The binder covers a mostly helical patch on its target, a type II toxin-antitoxin system MqsA family antitoxin from Piscirickettsia. One target helix offers a row of nonpolar side chains ending near an arginine, while a neighbouring helix contributes a glutamate, a histidine and a phenylalanine. Nothing here comes from experiment: all structures and effects are predictions.

Target sequence: MSNQQCPLCGEHTAVYETRESEYVYKGVKYSIPQPGLWCDSCDDAVIRPADRKASQKDRATAHAIIDGVLTPDEIKRARKVLKLTQAQAAEHFGGGVNAFSKYERGEIQIPKAVSLLLSLLVERTIALESLSAVAEHLTVEHSKFWARSGKLSLGLQRHVG

Starting binder, a 67-residue minibinder: SLEPLKDVVRYLIEQIEKAKTIKLADSRFVFYNFLRDVGIEKGASEEYFRILDELKAAYEKRIRELQ

The two are predicted to dock like this:
């Protein structure tokens, strides 16, 4: 990696790389790996459209956990448990033919009602309880995500993947 | 708590009210049968079934509009 001229301050101390970046969503802080042109002189970064797209799924995952809905990966796993293609899922749950593709890429968030319906169907497939128990189960699993460090989980996925 | 059920029912009612064909309304109403079966299996309260009746009523109304 060669140093580049920072477009903000003019110093040749900018490096294109991935660094942990802190975000705030509904008052909750989270950190994700964010590719960008990072400058050591002005301690800032230029985040271009491709860089923002590269972190889209990580941001969507954090937002889903904060909002208490299925994350993009959880939606994909749930769909696989139900043995549905993305097109079949969209046909049954609504939102348009591309809805599940967008949910699973983190482009748009799954509606709360669809998240609950999908969760309930998955739980019934593998030993279902009540709707209230399913909703509380999701909250507990997302709390475990936060307790294990969202940064560590997202960072490990980045390093492994 | 019945708030998760109310959220699901509200969403399904909105989808049924937008449905321009009987086939689409039917596809959303399939979830009524699923939720009713869950309620029966788990011995759900009278209020649980009353909330589901709102979904059934909305479906019946929409079917009449589409005929």
């Amino acid at each position: 990696m060669s140093n580049q001229q920072c477009p903000l301050c003019g110093e040749h101390t900018a490096v294109y790389e991935t660094r942990e970046s802190e975000y705030v969503y509904k008052g909750v802080k989270y950190s994700i790996p964010q590719p960008g042109l990072w400058c050591d002189s002005c301690d800032d970064a230029v985040i271009r459209p491709a860089d923002r797209k590269a972190s889209q799924k990580d941001r969507a995952t954090a937002h889903a956990i904060i909002d208490g809905v299925l994350t993009p990966d959880e939606i994909k796993r749930a769909r696989k448990v139900l043995k549905l293609t993305q097109a079949q899922a969209a046909e049954h749950f609504g939102g348009g033919v591309n809805a599940f593709s967008k949910y699973e890429r983190g482009e748009i968030q799954i509606p709360k009602a669809v998240s609950l319906l999908l969760s309930l169907l998955v739980e019934r497939t593998i030993a279902l309880e009540s709707l209230s128990a399913v909703a509380e189960h999701l909250t507990v699993e997302h709390s475990k995500f936060w307790a294990r460090s969202g940064k560590l989980s997202l960072g490990l996925q980045r390093h492994v993947g | 708590s019945l708030e998760p059920l109310k959220d699901v029912v509200r969403y399904l009612i909105e989808q049924i009210e937008k449905a321009k064909t009987i086939k689409l309304a039917d596809s959303r109403f399939v979830f009524y049968n699923f939720l009713r079966d869950v309620g029966i299996e788990k011995g759900a309260s009278e209020e649980y079934f009353r909330i589901l009746d709102e979904l059934k009523a909305a479906y019946e109304k929409r079917i009449r509009e589409l005929q």

On binder helix 1, V8 rests against target A113, L116 and L117, while Y11 contacts A113 and V114 and hydrogen-bonds to the F93 backbone. On binder helix 2, R28 hydrogen-bonds to the backbone of target E91, F31 meets H92, F93 and L117, and F34 meets L120, L121 and R124. Binder V38 also touches R124, and E41 forms a salt bridge with it.

Each variant is compared with the parent sequence, meaning the best design up to that point. Substitutions are always in the binder.

## Variant 1: F31->R

F31->R is predicted to be deleterious. The parent's phenylalanine lies against target H92, F93 and L117, whereas the arginine variant has no reliable placement on the target. Putting a charge among these rings and a leucine probably costs solvation and gives up close nonpolar packing.

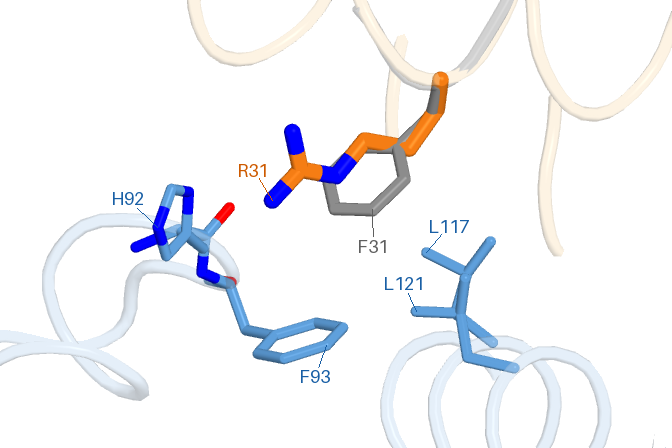
F31->R overlaid on the parent's pose beside target H92, F93, L117 and L121, with the old side chain gray, the new one orange and target residues blue. These views use one predicted model apiece and draw its polar contacts as dashes; the description keeps to bonds found in a majority of the models.

## Variant 2: L5->Q + F31->A

The prediction for L5->Q + F31->A is deleterious, and the binding mode becomes uncertain. Binder L5 has no consistent target contact to lose, while alanine at 31 removes the ring that reaches target H92, F93 and L117. The missing ring is the more obvious suspect, although glutamine could also disturb the binder's own packing.

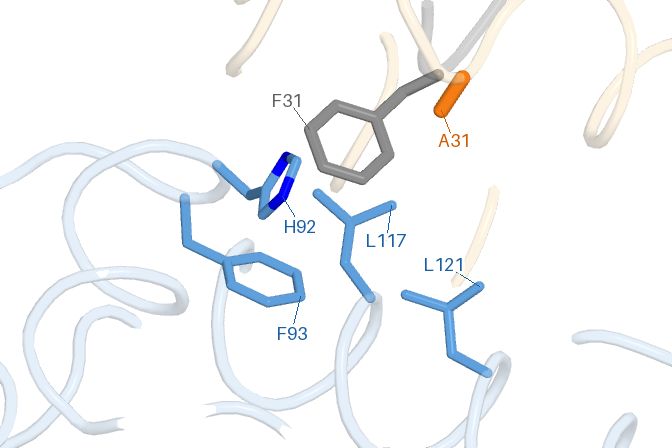
F31->A overlaid on the parent's pose, with target H92, F93, L117 and L121.

## Variant 3: Y11->D + F31->Y

Together, Y11->D + F31->Y are predicted to be deleterious. No dependable complex emerges. Aspartate is short and charged, a poor substitute for a ring that covers target A113 and V114 and hydrogen-bonds to the F93 backbone. Tyrosine at 31 keeps a ring but brings a hydroxyl into largely nonpolar surroundings, so either change could be responsible.

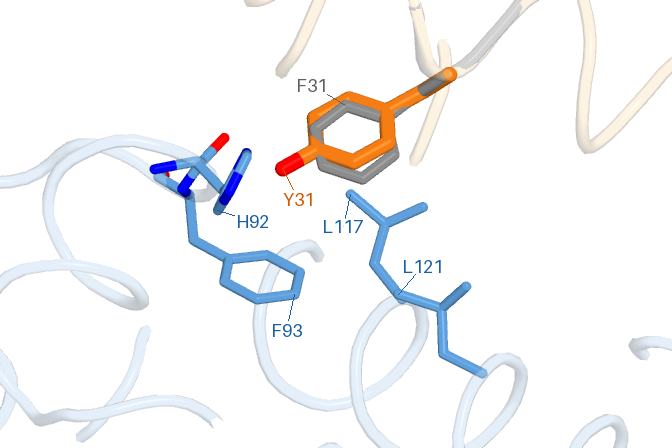
F31->Y placed on the parent's pose near target H92, F93, L117 and L121.

## Variant 4: F31->L + F34->Y

F31->L + F34->Y is predicted to be deleterious, leaving the binder's position unresolved. Both substitutions look conservative, but leucine lacks the flat face that F31 presents to target H92 and F93, and tyrosine adds a polar group where F34 meets L120, L121 and R124. Shape and polarity may both matter here, though this pair cannot separate them.

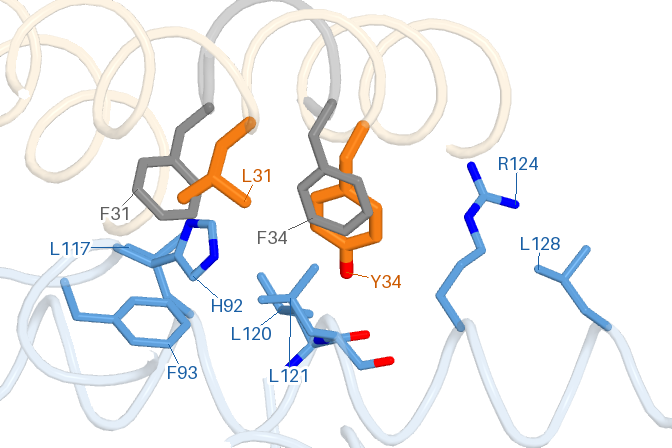
F31->L + F34->Y with target H92, F93, L117, L120, L121 and R124.

## Variant 5: L12->N

A deleterious effect is predicted for L12->N. Binder L12, on helix 1, only grazes target L117, yet with asparagine the complex cannot be placed with confidence. That slight contact hardly explains the result. Asparagine is polar and a poor helix former, so it may weaken the binder's own structure.

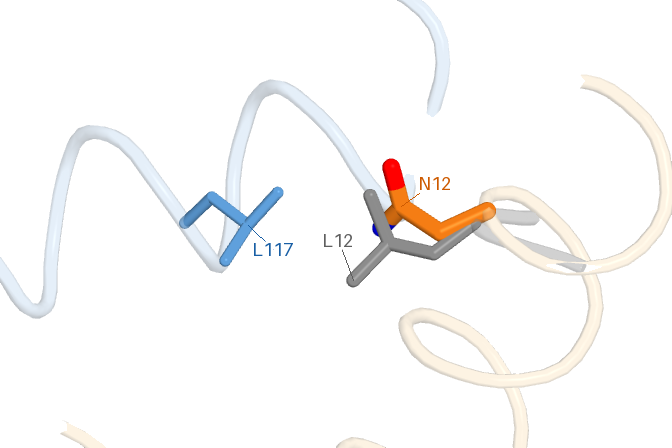
L12->N overlaid on the parent's pose next to target L117.

## Variant 6: F31->H + V38->Q

F31->H + V38->Q comes out as deleterious in the prediction, with no well-defined docking. Histidine offers target H92, F93 and L117 a smaller, more polar ring, and glutamine replaces the valine that touches target R124. The result fits a preference for phenylalanine at 31, but the second substitution prevents a firm assignment.

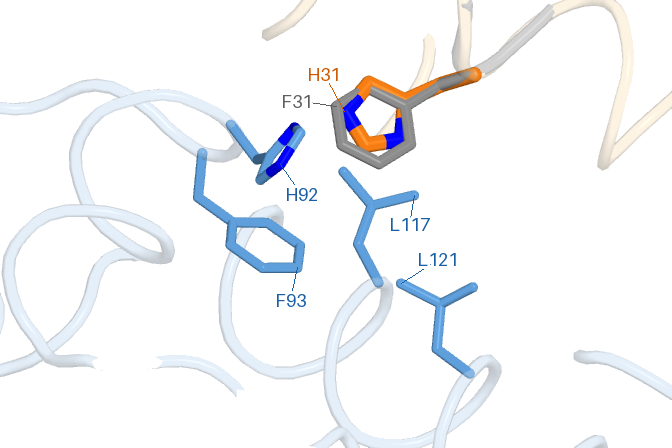
F31->H placed on the parent's pose among target H92, F93, L117 and L121.

## Variant 7: L35->Y + V38->E

The pair L35->Y + V38->E is predicted to be deleterious. In the parent, these helix 2 positions brush target L120 and contact R124, respectively, while the variant has no trustworthy pose. Glutamate near an arginine might seem attractive, but binder E41 already pairs with R124. A second acid could be poorly placed, or the tyrosine too bulky.

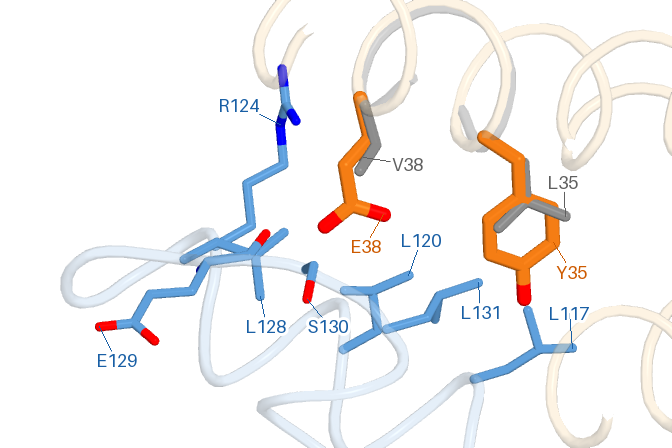
L35->Y + V38->E overlaid on the parent's pose, with target residues including L117, L120 and R124.

## Variant 8: P4->I + Y11->L

With P4->I + Y11->L, the predicted effect is deleterious and the binder's placement is unclear. P4 makes only marginal contact with target L116, so there is little to lose there. Leucine at 11 stays nonpolar but cannot reproduce tyrosine's reach or its side-chain hydrogen bonding near target F93, making it the likelier, though unproven, cause.

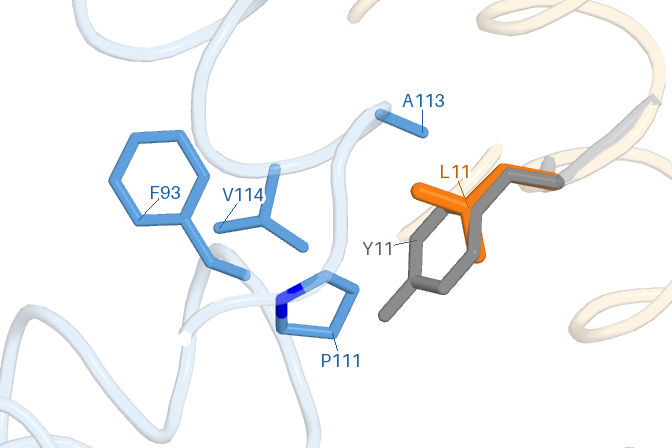
Y11->L placed on the parent's pose by target F93, P111, A113 and V114.

## Variant 9: E41->K + Y48->K

E41->K + Y48->K is predicted to be deleterious and gives no settled binding mode. Lysine at 41 puts a positive charge where glutamate forms a salt bridge with target R124, plausibly turning attraction into repulsion. Y48, on helix 3, makes no regular target contact, but replacing it could affect the binder's fold.

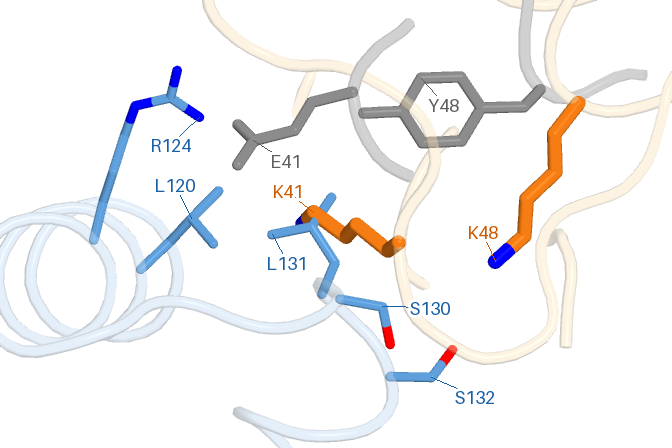
E41->K + Y48->K overlaid on the parent's pose, with target residues including L120 and R124.

## Variant 10: S27->A + K42->R

S27->A + K42->R is predicted to be strongly beneficial, and this becomes the parent sequence. Serine at 27, on helix 2, has no stable target contact, whereas alanine nestles against target E91 and makes a backbone hydrogen bond to H92. Position 42 has no lasting contact as either lysine or arginine.

The binder also shifts: its Y11 reaches target P111, Q15 reaches G94 and F34 reaches L117, while V8 loses L117. Alanine favors helices and has no hydroxyl to desolvate, which may let helix 2 sit closer. Still, neither substitution is tested alone, so the gain belongs to the pair.

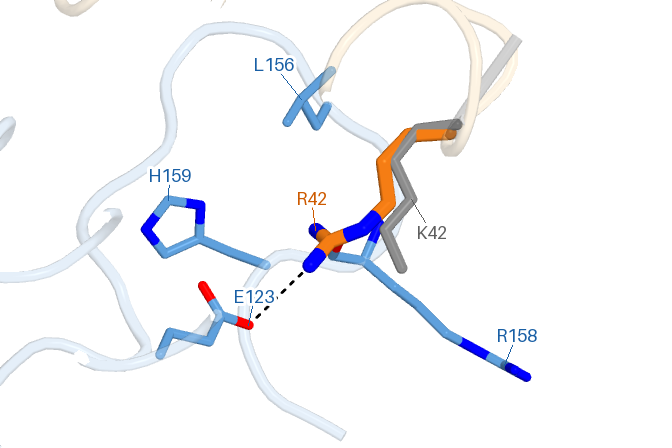
K42->R with the old binder laid onto the new pose, near target E123, L156, R158 and H159.

## Variant 11: A27->L + V38->L

The predicted effect of A27->L + V38->L is neutral, so the parent stays. Leucine at 27 contacts target E91 and H92 without the backbone hydrogen bond, and binder L24 gains contact with E91. At 38, a faint contact with target R124 disappears. Position 27 apparently has room for a larger nonpolar group and 38 seems peripheral in this pose, although opposing effects could be cancelling.

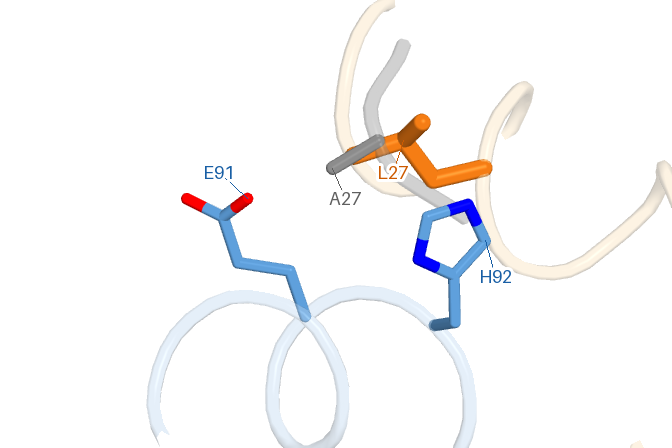
A27->L beside target E91 and H92.

## Variant 12: T21->S

T21->S is predicted to be deleterious. Neither side chain at this binder loop position holds a contact with the target, but the pose moves, with binder V8 regaining target L117 and F34 losing it. Direct contacts at 21 offer no explanation. Threonine's extra methyl group may help the loop position the helices.

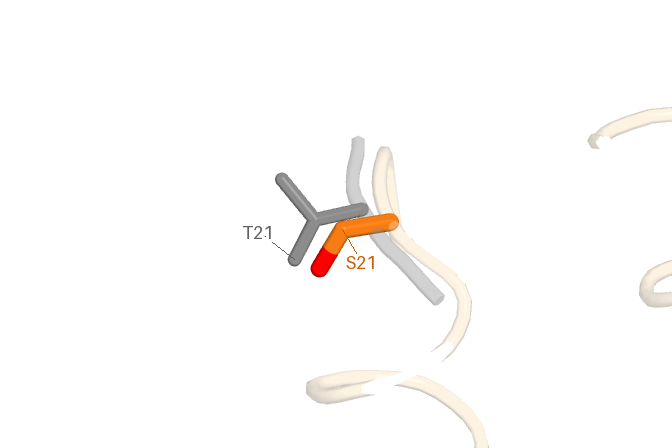
T21->S, with no target residue close enough to draw.

## Variant 13: L12->I + F34->Y

For L12->I + F34->Y, the prediction is strongly deleterious. Position 12 contacts target L117 with either side chain. Tyrosine at 34 keeps L120, L121 and R124 and adds a hydrogen bond to the L120 backbone, but loses L117, which binder V8 picks up.

An added hydrogen bond evidently does not guarantee improvement. Both variants carrying Y34 fare worse, suggesting that the hydroxyl suits this leucine-rich site poorly. Each has a second substitution, however, and here the beta-branched isoleucine could strain helix 1.

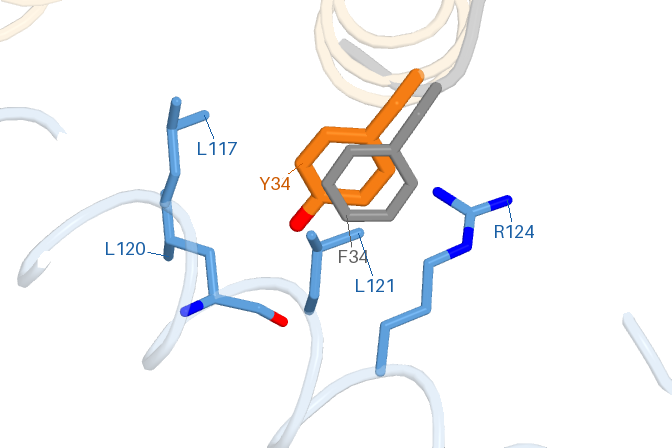
F34->Y against target L117, L120, L121 and R124.

## Variant 14: P4->M + K56->E

P4->M + K56->E is predicted to be beneficial, and both substitutions are carried forward. Where proline only skims target L116, methionine lies against it, probably because its long, flexible side chain can span the gap. Position 56, on helix 3, has no steady target contact before or after.

In the adjusted pose, binder V8 contacts target L117, L24 contacts E91 and V30 contacts H92, while Y11 leaves P111. Methionine offers the more direct explanation, but the charge reversal at 56 may contribute.

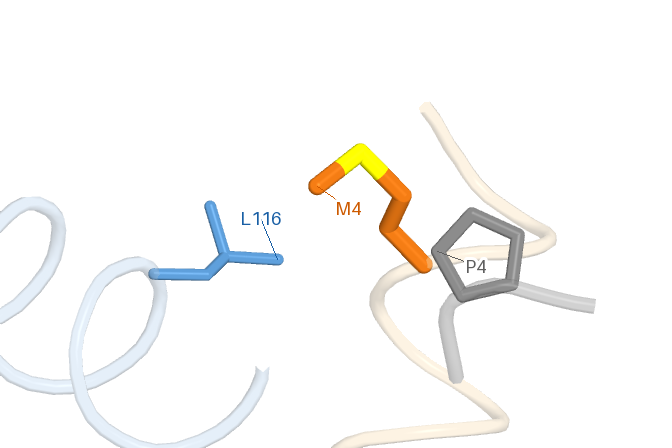
P4->M next to target L116, with the old binder laid onto the new pose.

## Variant 15: M4->V + D26->A

A strongly deleterious result is predicted for M4->V + D26->A. The shorter valine hardly reaches target L116, and as the binder moves, V8 also loses L116 while Y11 regains P111. This supports a need for reach at position 4. Position 26 has no consistent target contact in either form, though removing its charge could matter within the binder.

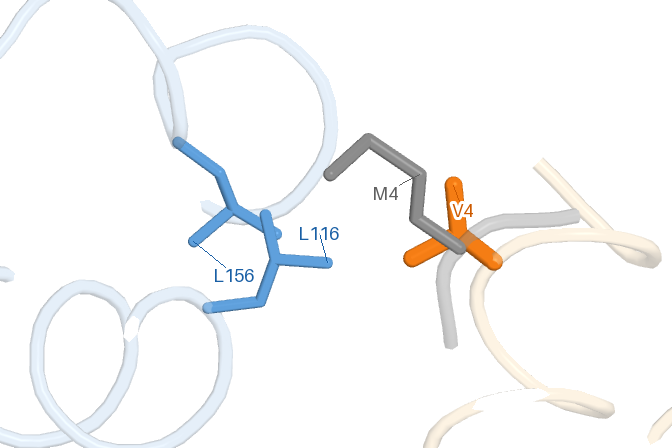
M4->V near target L116 and L156, with the old binder laid onto the new pose.

## Variant 16: L55->M

L55->M is predicted to be beneficial and joins the parent sequence. Neither residue at this helix 3 position maintains a target contact. The pose shifts and binder V30 loses target H92, so the contacts do not account for the gain. Methionine may alter how helix 3 supports the binding helices.

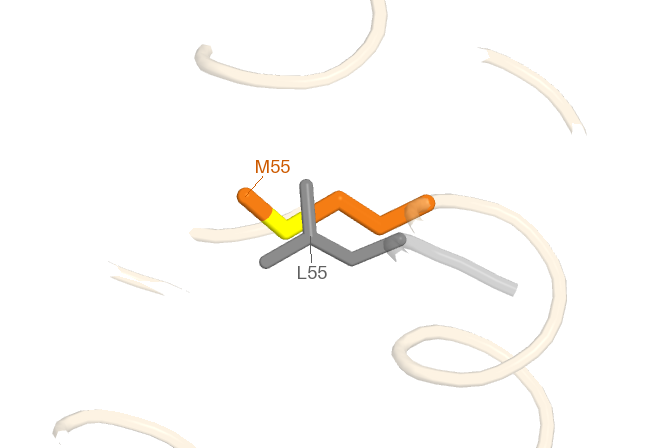
L55->M, with no target residue near enough to show.

## Variant 17: L24->F + E41->L

The combination L24->F + E41->L is predicted to be strongly deleterious. Phenylalanine at 24 preserves the contact with target E91, but leucine at 41 gives up the R124 salt bridge and finds no other steady partner. As in variant 9, removing this acid accompanies a worse design. The lost charge pair is the likely cause, though the bulkier F24 may share responsibility.

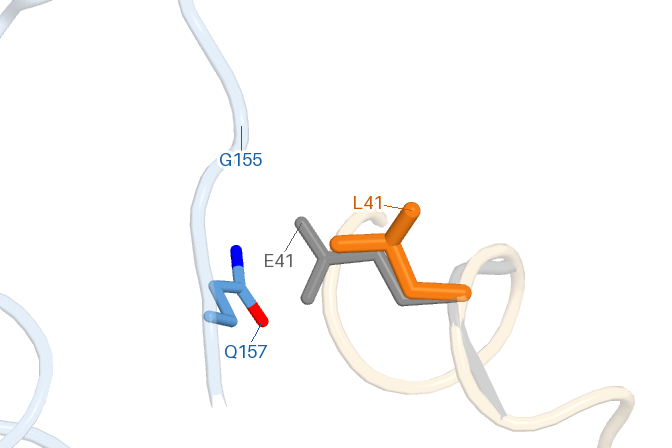
E41->L near target G155 and Q157, with the old binder laid onto the new pose.

## What the target wants

The best design is variant 16, carrying P4->M + S27->A + K42->R + L55->M + K56->E. It is predicted to be far better than the start, with a confidently modelled interface.

Final sequence: SLEMLKDVVRYLIEQIEKAKTIKLADARFVFYNFLRDVGIERGASEEYFRILDEMEAAYEKRIRELQ

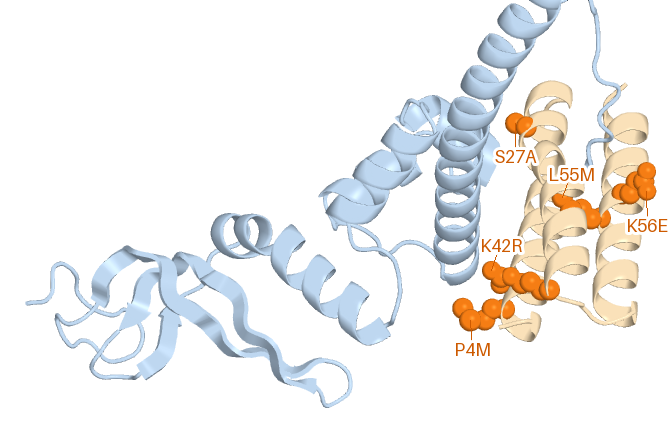
The final complex, with the target pale blue, the binder pale orange and side chains that differ from the start as orange spheres.

The predictions favor a nonpolar centre built on binder F31 and F34, which cover target H92, F93, L117, L120 and L121. On helix 1, they favor a long, flexible residue such as M4 against target L116, nonpolar V8 and L12 around L117, and Y11 over A113 and V114 with its hydrogen bond to the F93 backbone.

Beside target E91 and H92, a nonpolar residue at binder position 27 is favored, with alanine sufficient. In the final model, binder L24 also touches E91, K23 forms a salt bridge with it and R28 hydrogen-bonds to its backbone, although positions 23 and 28 are never varied. At the other end, the predictions favor an acid at binder position 41 facing target R124.

They argue against replacing the aromatic residues at 11, 31 or 34, even with similar ones, putting a small polar group at 12, shortening M4 or removing the acid at 41, though much of this evidence comes from paired substitutions. Binder positions 21 and 55 change the predicted outcome without steady target contacts, so residues away from the interface also deserve care.